A surface that mixes carboxylates with hydrophobic side chains poses a double problem: a binder must compensate the charges it removes from water while fitting the nonpolar patches between them. The site studied here, on the strands and loops of a DUF4625 domain-containing protein from Flavobacterium, presented such a surface to an antibody Fv. All structures and binding effects were model predictions, and experiments might show otherwise.

Target sequence: MKKIVLFLAVAVFAGCSSSDDAAKVELYLTSDGAQRPFFAETTQDVNADGENAILVYADRTGEQLNFDVVVGATGDNVVEHVEFIPNVSEGTVYQINDVFYSNVSVNSDTRLKGVFSGNLSDGTVEKYIECTFDVKKNASN

Starting Fv: VH: QVQLVQSGAEVAKPGTSVKLSCKASGYKFTFFTIQWVKQRPGQGLEWIGTINPRYGLTGYAQKFQGKATLTADKSSKTVYMHLSSLASEDSAVYYCARGNPFAPGDMLYWGQGTSVTVSS VL: DIVMTQSHLSMSTSLGDPVSITCKASQDIGNNLAWYQQKPGQSPRRLIYSASKRLIGVPDRFTGSGAGTDFTFTISSVQAEDLAVYYCQQYYSTPVTFGGGTKLEIK

Predicted structure:
């Protein structure tokens, strides 16, 4: 409850584009009990498995979140290659290693919307994350 | 049309350095790595290292630690490789290739190569 | 470092005949193996990834097989344009390493 209200002022300035003051926050990540907004960019290109996908790179100061969804894919378990770097200066990478849930509700020409949650691992340490996203796709795919 | 265009041939004296470039176009530069490969005349392919231009993060084969230094300029979408303390064994063709950060061996798109000749 | 060994430096074959090129890894790399073709004066071209998957535009006569430590690249019916050096490459771990190459010659 209280967590919903607190993130507006700091997160918008730190992780979102300042060029659009009224711009909707397109991606929220929760890790270590803290929900915060990320600035997301997308492109259509090949993913790590050679599939035609929408690649999502999301940033906030000091943190990065990446994932992809095959063009047009919707439903359960279609978010792939989730990667979280909680401190880019240290470079530790957390990736899917075990049970992971996702759902994509919209995958249109202009919009990618969905959720994912689960444990990511750096090989020894697990970190539970939750993400909601409703991002604009770059130009026609 | 992903394209990697490399700088022109170099002729250099032993003990000097050269800086090679690889200019990317046709894709989101900060979403992919650029990898570098060496090929001496009549020899095989040898991986030098990789750069993730989003953060400037690099990795090198041990053999090239201290020999090669990779940097990236996001505004010009260009990666540079600096080769130091040139010797005859550095005479080679040097290729850049686009890599995927989730698949380090992905070298689907290649530059045309740059010839470096170290002459005494 | 993972050593990739191609035991034959060169192989000769006749047009229309099959040819197989082998590659051995110094440790188990699963299916994290690619095959490259390099024609004279050209950049390498990736043909096969994941040991057996062809890239788009690669003719059906090129196939890859194997897993773990032993891998094979086969051309089912050699064509004149297949004159090249063929390299295997592991991408299981860094540094990424290549085999020494096998030159295909046509009699």

Numbering was sequential along each chain. Binder residues are marked heavy or light, and unmarked residues belong to the target. Each round tested swaps on the baseline, the best design so far, and swaps were carried forward only where stated.

In round 1, heavy p.Ala103Pro/light p.Asn32Tyr/light p.Tyr49Trp yielded a binder predicted to grip the target more firmly than the starting design. Light Tyr32 hydrogen-bonded to Gln95, where asparagine had made no lasting contact. Framework residue light Tyr49 had only grazed Asp49, whereas tryptophan packed against Ala48 and Asp49 and hydrogen-bonded to the Ala48 backbone. Heavy Pro103 had no stable partner, and heavy Phe102 left Glu83. The larger aromatics plausibly improved reach, although no swap was isolated. All three were carried forward.

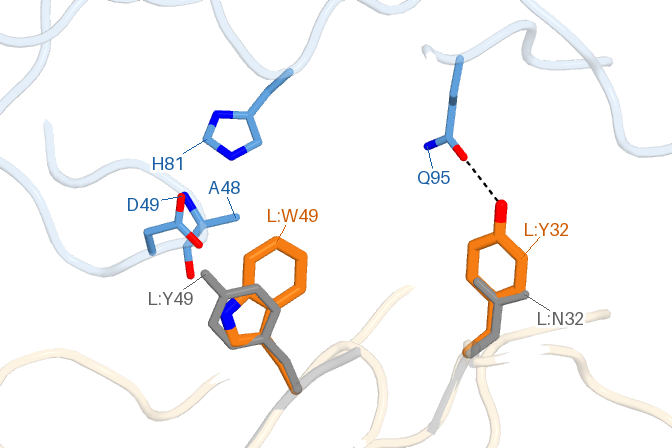
Light p.Tyr49Trp/light p.Asn32Tyr near Ala48, Asp49, His81 and Gln95, with the old binder overlaid on the new pose, old side chains gray, new ones orange and target residues blue. Dashes in these pictures mark polar contacts in a single prediction; only those that persist from model to model count as bonds in the text.

In round 2, heavy p.Tyr55Pro was annotated as affinity-reducing in the prediction. This CDR-H2 tyrosine had hydrogen-bonded to Asp59 and Gln64 and rested against Val88. Proline, lacking its reach and hydroxyl, kept no persistent contact.

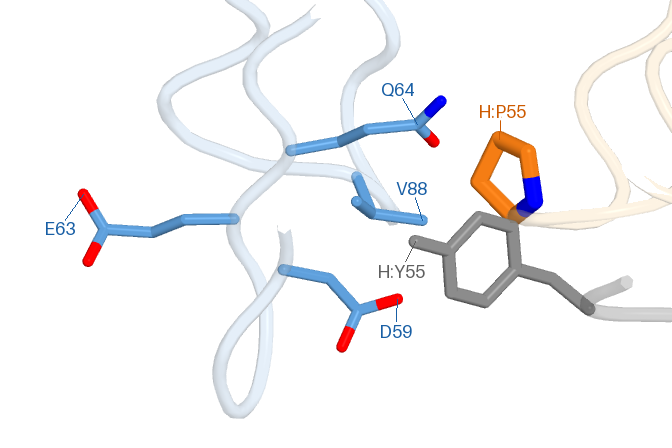
Heavy p.Tyr55Pro beside Asp59, Gln64 and Val88.

In round 3, heavy p.Phe32Tyr/light p.Leu55Ile/light p.Ile56Leu seemed unfavorable to modelled binding. Heavy residue 32, in CDR-H1, traded packing against target Asp45 and Leu55 for a hydrogen bond to Asp45. In CDR-L2, light Leu56 lost the isoleucine's fit against Gly50 and Glu51, and light Ile55 was disengaged. The pose shifted, suggesting that even conservative swaps could disturb shape matching.

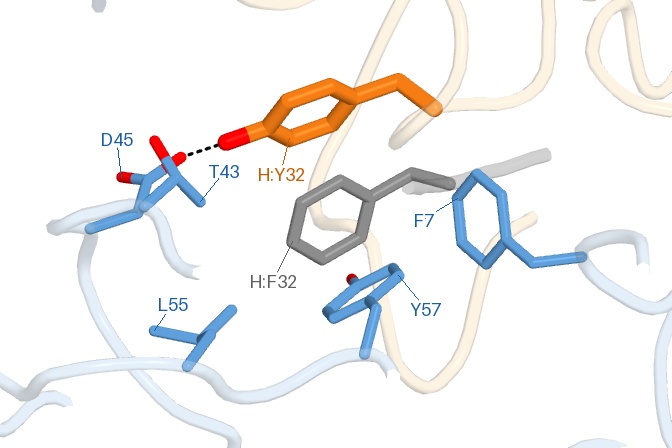
Heavy p.Phe32Tyr with target Asp45, Leu55 and Tyr57.

In round 4, heavy p.Tyr109Val/light p.Lys53Tyr/light p.Ile56Arg gave a binder expected to hold far less firmly than the baseline. Light Tyr53 gained packing against Asp49, but light Arg56 merely brushed Gly50 and formed no salt bridge with the neighboring acids. Heavy Val109 lost a marginal contact with Val46, and the binder shifted. Lost packing at light 56 may again have contributed.

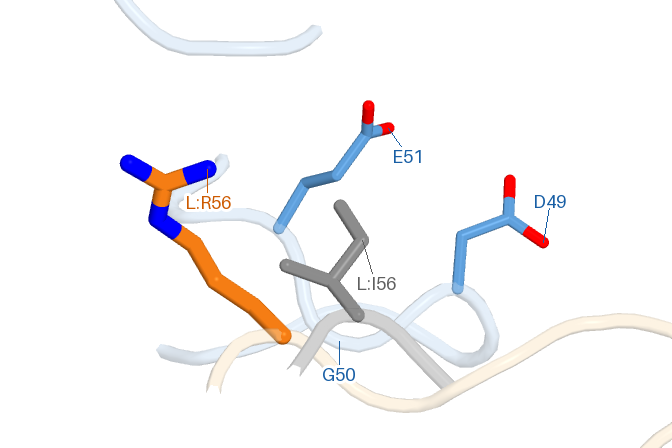
Light p.Ile56Arg beside Asp49, Gly50 and Glu51.

In round 5, the computed annotation for heavy p.Lys28Ser/heavy p.Tyr55Lys/light p.Ile56Pro was strongly affinity-reducing. Heavy Ser28 still touched Thr43. Heavy Lys55 formed a salt bridge with Asp59 but gave up Gln64 and Val88, while light Pro56 left Gly50 and Glu51. In the altered pose, the new charge pair apparently could not offset these losses.

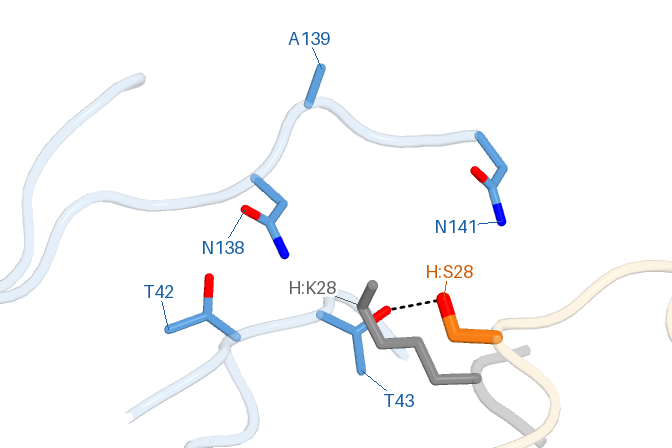
Heavy p.Lys28Ser near Thr42, Thr43 and Asn141.

In round 6, heavy p.Phe31Ala/light p.Leu55Asp appeared highly unfavorable to predicted binding. Heavy Phe31, in CDR-H1, had lain across target Glu41, Thr42, Thr43, Leu55 and Tyr57, whereas light Leu55 had skimmed Asp49 and Gly50. The variant could not be placed reliably. Removing the ring and adding a carboxylate near Asp49 were both plausible causes.

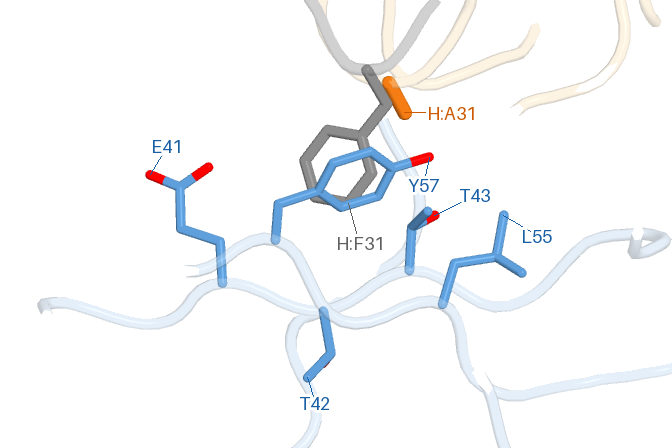
Heavy p.Phe31Ala with target Glu41, Thr43, Leu55 and Tyr57.

In round 7, heavy p.Tyr55Ala produced a far weaker predicted grip. The hydrogen bonds to Asp59 and Gln64 and the packing against Val88 disappeared, and the pose moved. As with proline, a short side chain seemed unable to span the gap, although the contacts did not explain why alanine fared worse.

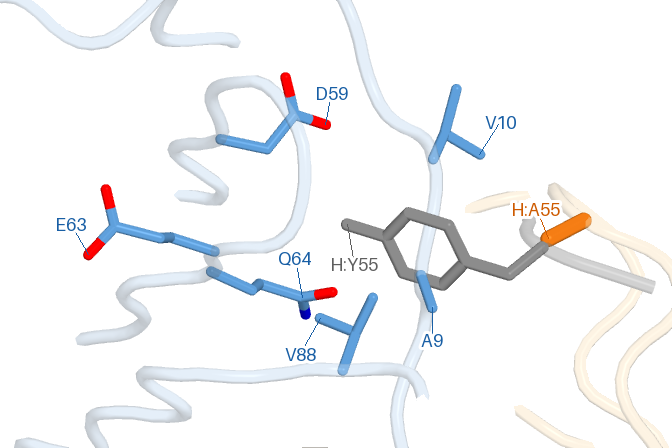
Heavy p.Tyr55Ala near Asp59, Glu63, Gln64 and Val88.

In round 8, heavy p.Arg98Tyr/heavy p.Phe102Gly/light p.Leu55Thr was classed as sharply reducing modelled affinity. In CDR-H3, heavy Arg98 had formed a salt bridge with Asp45, and heavy Phe102 had covered Gln64, Ile85 and Val88. Light Leu55 had been peripheral. No dependable pose emerged, and the likely costs of losing the charge and the ring could not be separated.

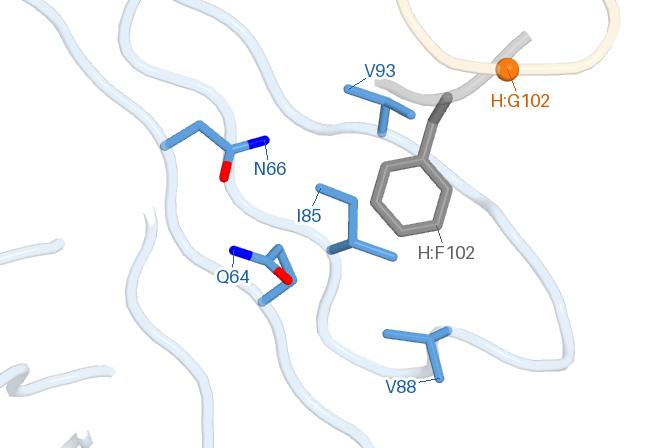
Heavy p.Phe102Gly overlaid on the earlier pose, near Gln64, Ile85 and Val88.

In round 9, heavy p.Arg54His/heavy p.Phe102Val seemed detrimental to computed binding. Heavy Arg54, in CDR-H2, had formed salt bridges with Glu41 and Asp59. Histidine offered only a hydrogen bond to Asp59 and packing against Tyr57, probably a poorer match for the acids. Heavy Val102 kept Ile85 but exchanged Gln64 and Val88 for Glu83 and Val93.

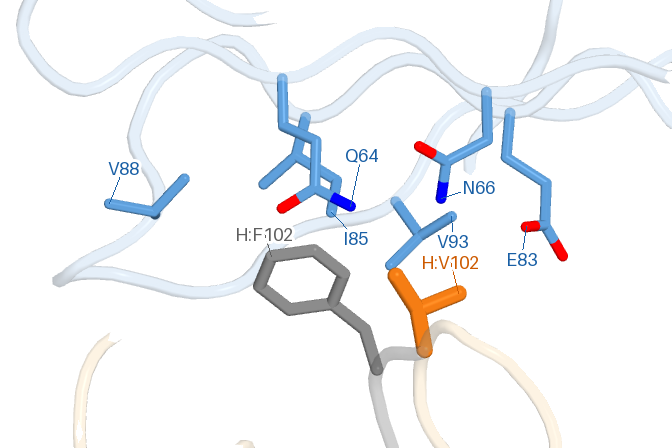
Heavy p.Phe102Val among Glu83, Ile85, Val88 and Val93.

In round 10, heavy p.Arg54Leu yielded a binder predicted to grip far less firmly. Leucine lost the salt bridges and scarcely reached Gln64, the pose shifted, and heavy Lys28 left Thr43. This isolated swap suggested that nonpolar bulk could not replace a cation between Glu41 and Asp59.

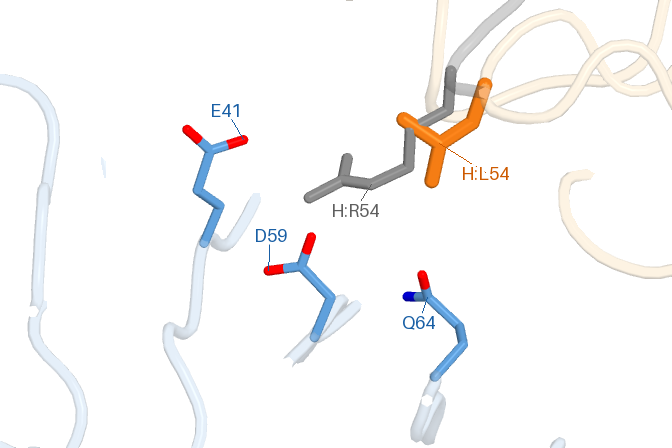
Heavy p.Arg54Leu with Glu41, Asp59 and Gln64.

In round 11, the predicted annotation for heavy p.Phe31Met was strongly affinity-reducing. Methionine retained much of the packing but lost target Leu55 and the backbone hydrogen bond to Tyr57. Heavy Tyr55 also released Gln64 and Val88. Despite new contacts elsewhere, a flexible chain appeared a poor substitute for a flat ring across these strands.

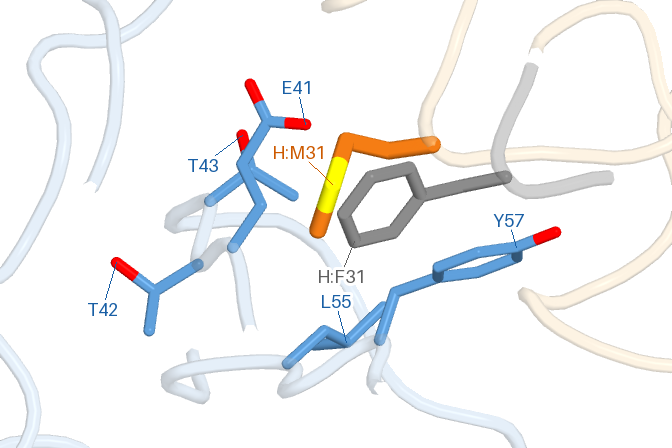
Heavy p.Phe31Met beside target Thr42, Thr43, Leu55 and Tyr57.

In round 12, heavy p.Arg54Asn/heavy p.Phe102Met/heavy p.Tyr109Phe appeared unfavorable to modelled binding. Heavy Asn54 hydrogen-bonded to Tyr57 instead of pairing with the acids, and heavy Met102 retained only Ile85. Heavy Phe109 settled against Val46 and heavy Lys28 paired with Glu41, apparently without making up the difference.

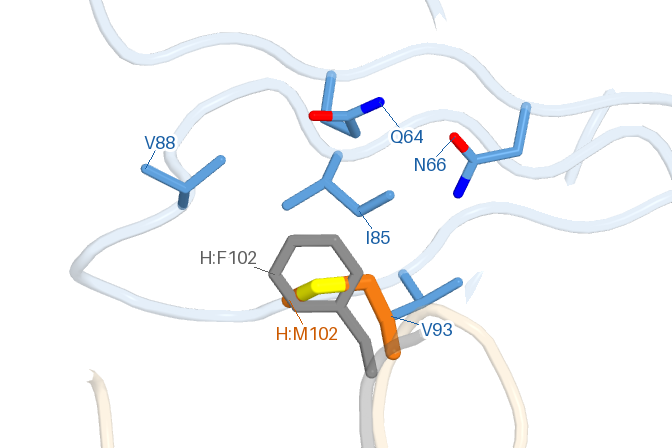
Heavy p.Phe102Met near Gln64, Ile85 and Val88.

In round 13, heavy p.Phe31Arg gave a binder expected to hold far less firmly. Of the ring's broad footprint, only packing against Tyr57 survived, and no salt bridge formed with Glu41. Shape seemed to matter more here than charge complementarity.

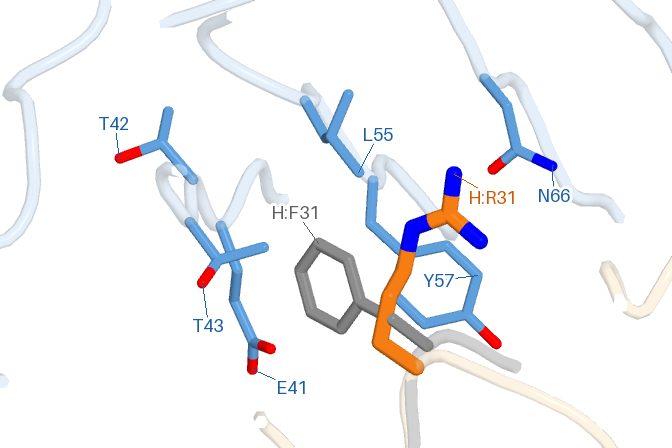
Heavy p.Phe31Arg with Glu41, Thr43 and Tyr57.

In round 14, heavy p.Pro104Lys/heavy p.Asp106Asn was annotated as affinity-enhancing in the prediction. Neither original CDR-H3 residue had steadily engaged the target. Heavy Lys104 now lay against Val93, while heavy Asn106 remained unengaged. Heavy Phe102 gained Asn66 and Glu83, although heavy Tyr55 lost Gln64 and Val88. A more positive loop may have suited the acidic surface, but neither swap was tested alone. Both entered the baseline.

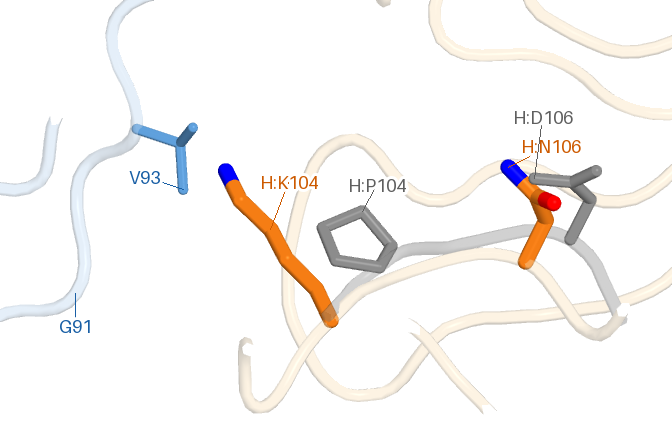
Heavy p.Pro104Lys/heavy p.Asp106Asn near Gly91 and Val93.

In round 15, heavy p.Lys28Arg/heavy p.Phe29Tyr/heavy p.Arg98Tyr seemed highly unfavorable to computed binding. Heavy Lys28 had touched Thr43 and Asn141, heavy Phe29 had lacked a stable target partner, and heavy Arg98 had paired with Asp45. As in round 8, no reliable pose was found, implicating the shared loss of that salt bridge without proving it responsible.

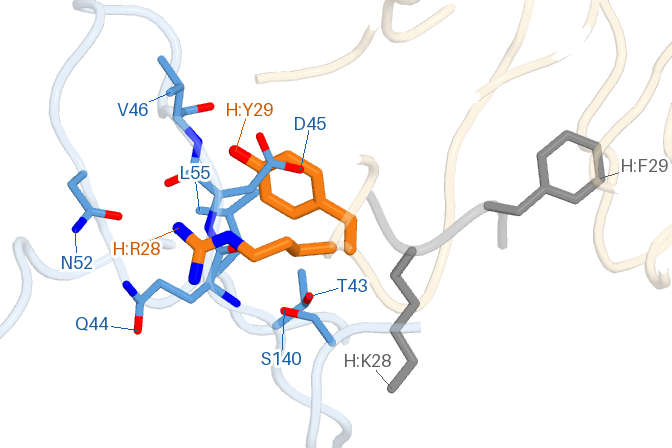
Heavy p.Lys28Arg/heavy p.Phe29Tyr overlaid on the earlier pose, near Thr43, Gln44 and Asp45.

In round 16, heavy p.Phe102Tyr yielded a binder predicted to grip more firmly. The ring stayed against Glu83, Ile85 and Val93, relinquished Gln64 and Asn66, and gained a hydrogen bond to Glu83. Tyrosine probably suited this boundary by covering nonpolar residues while offering its hydroxyl to the carboxylate. The swap was kept.

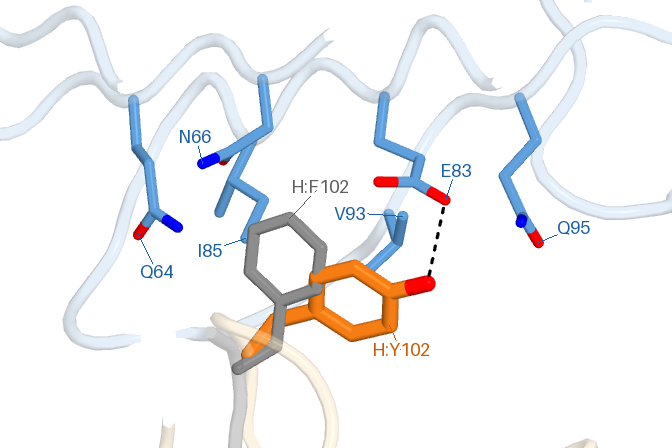
Heavy p.Phe102Tyr among Glu83, Ile85 and Val93.

In round 17, heavy p.Arg54Met/heavy p.Lys104Gln/light p.Leu55Trp was classed as sharply reducing predicted affinity. Heavy Met54 kept Tyr57 but lost the salt bridges, and heavy Gln104 left Val93. Light Trp55 gained packing against Val46 and Gly50, while light Arg46 and light Trp49 lost hydrogen bonds to Ala48 and Asp49, respectively. The missing positive charges likely contributed.

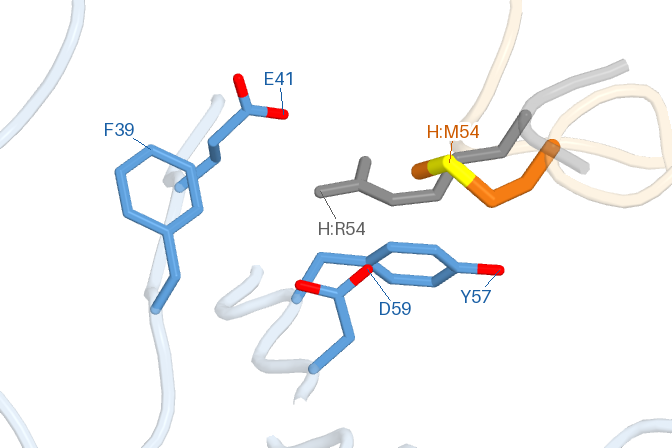
Heavy p.Arg54Met with Glu41, Tyr57 and Asp59.

The best design was that of round 16, carrying heavy p.Phe102Tyr/heavy p.Ala103Pro/heavy p.Pro104Lys/heavy p.Asp106Asn/light p.Asn32Tyr/light p.Tyr49Trp. It was predicted to bind far better than the start, with a confidently modelled interface.

Final Fv: VH: QVQLVQSGAEVAKPGTSVKLSCKASGYKFTFFTIQWVKQRPGQGLEWIGTINPRYGLTGYAQKFQGKATLTADKSSKTVYMHLSSLASEDSAVYYCARGNPYPKGNMLYWGQGTSVTVSS VL: DIVMTQSHLSMSTSLGDPVSITCKASQDIGNYLAWYQQKPGQSPRRLIWSASKRLIGVPDRFTGSGAGTDFTFTISSVQAEDLAVYYCQQYYSTPVTFGGGTKLEIK

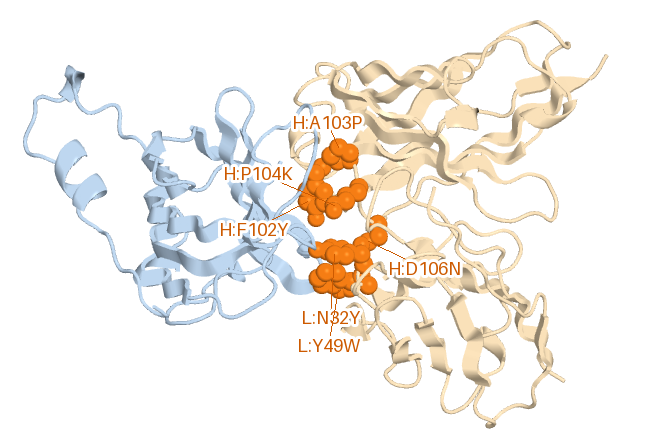
The final complex, with the target pale blue, the binder pale orange and side chains differing from the start as orange spheres.

Overall, the predictions favored arginines facing the target's acids and aromatic rings covering its strands. Single swaps supported phenylalanine at heavy 31, arginine at heavy 54 between Glu41 and Asp59, and tyrosines at heavy 55 and heavy 102, hydrogen-bonded to Asp59 and Glu83, respectively. Combined swaps gave less direct support to heavy Arg98 at Asp45, heavy Phe32 against target Leu55, light Tyr32 at Gln95, light Trp49 and light Ile56 along Ala48 to Glu51, and a more positive CDR-H3. The predictions disfavored replacing the ring at heavy 31, shortening heavy 55, and variants that removed arginine from heavy 54 or heavy 98. Although the site was acidic, they also disfavored designs that put a cation in place of a well-packed aromatic or aliphatic side chain.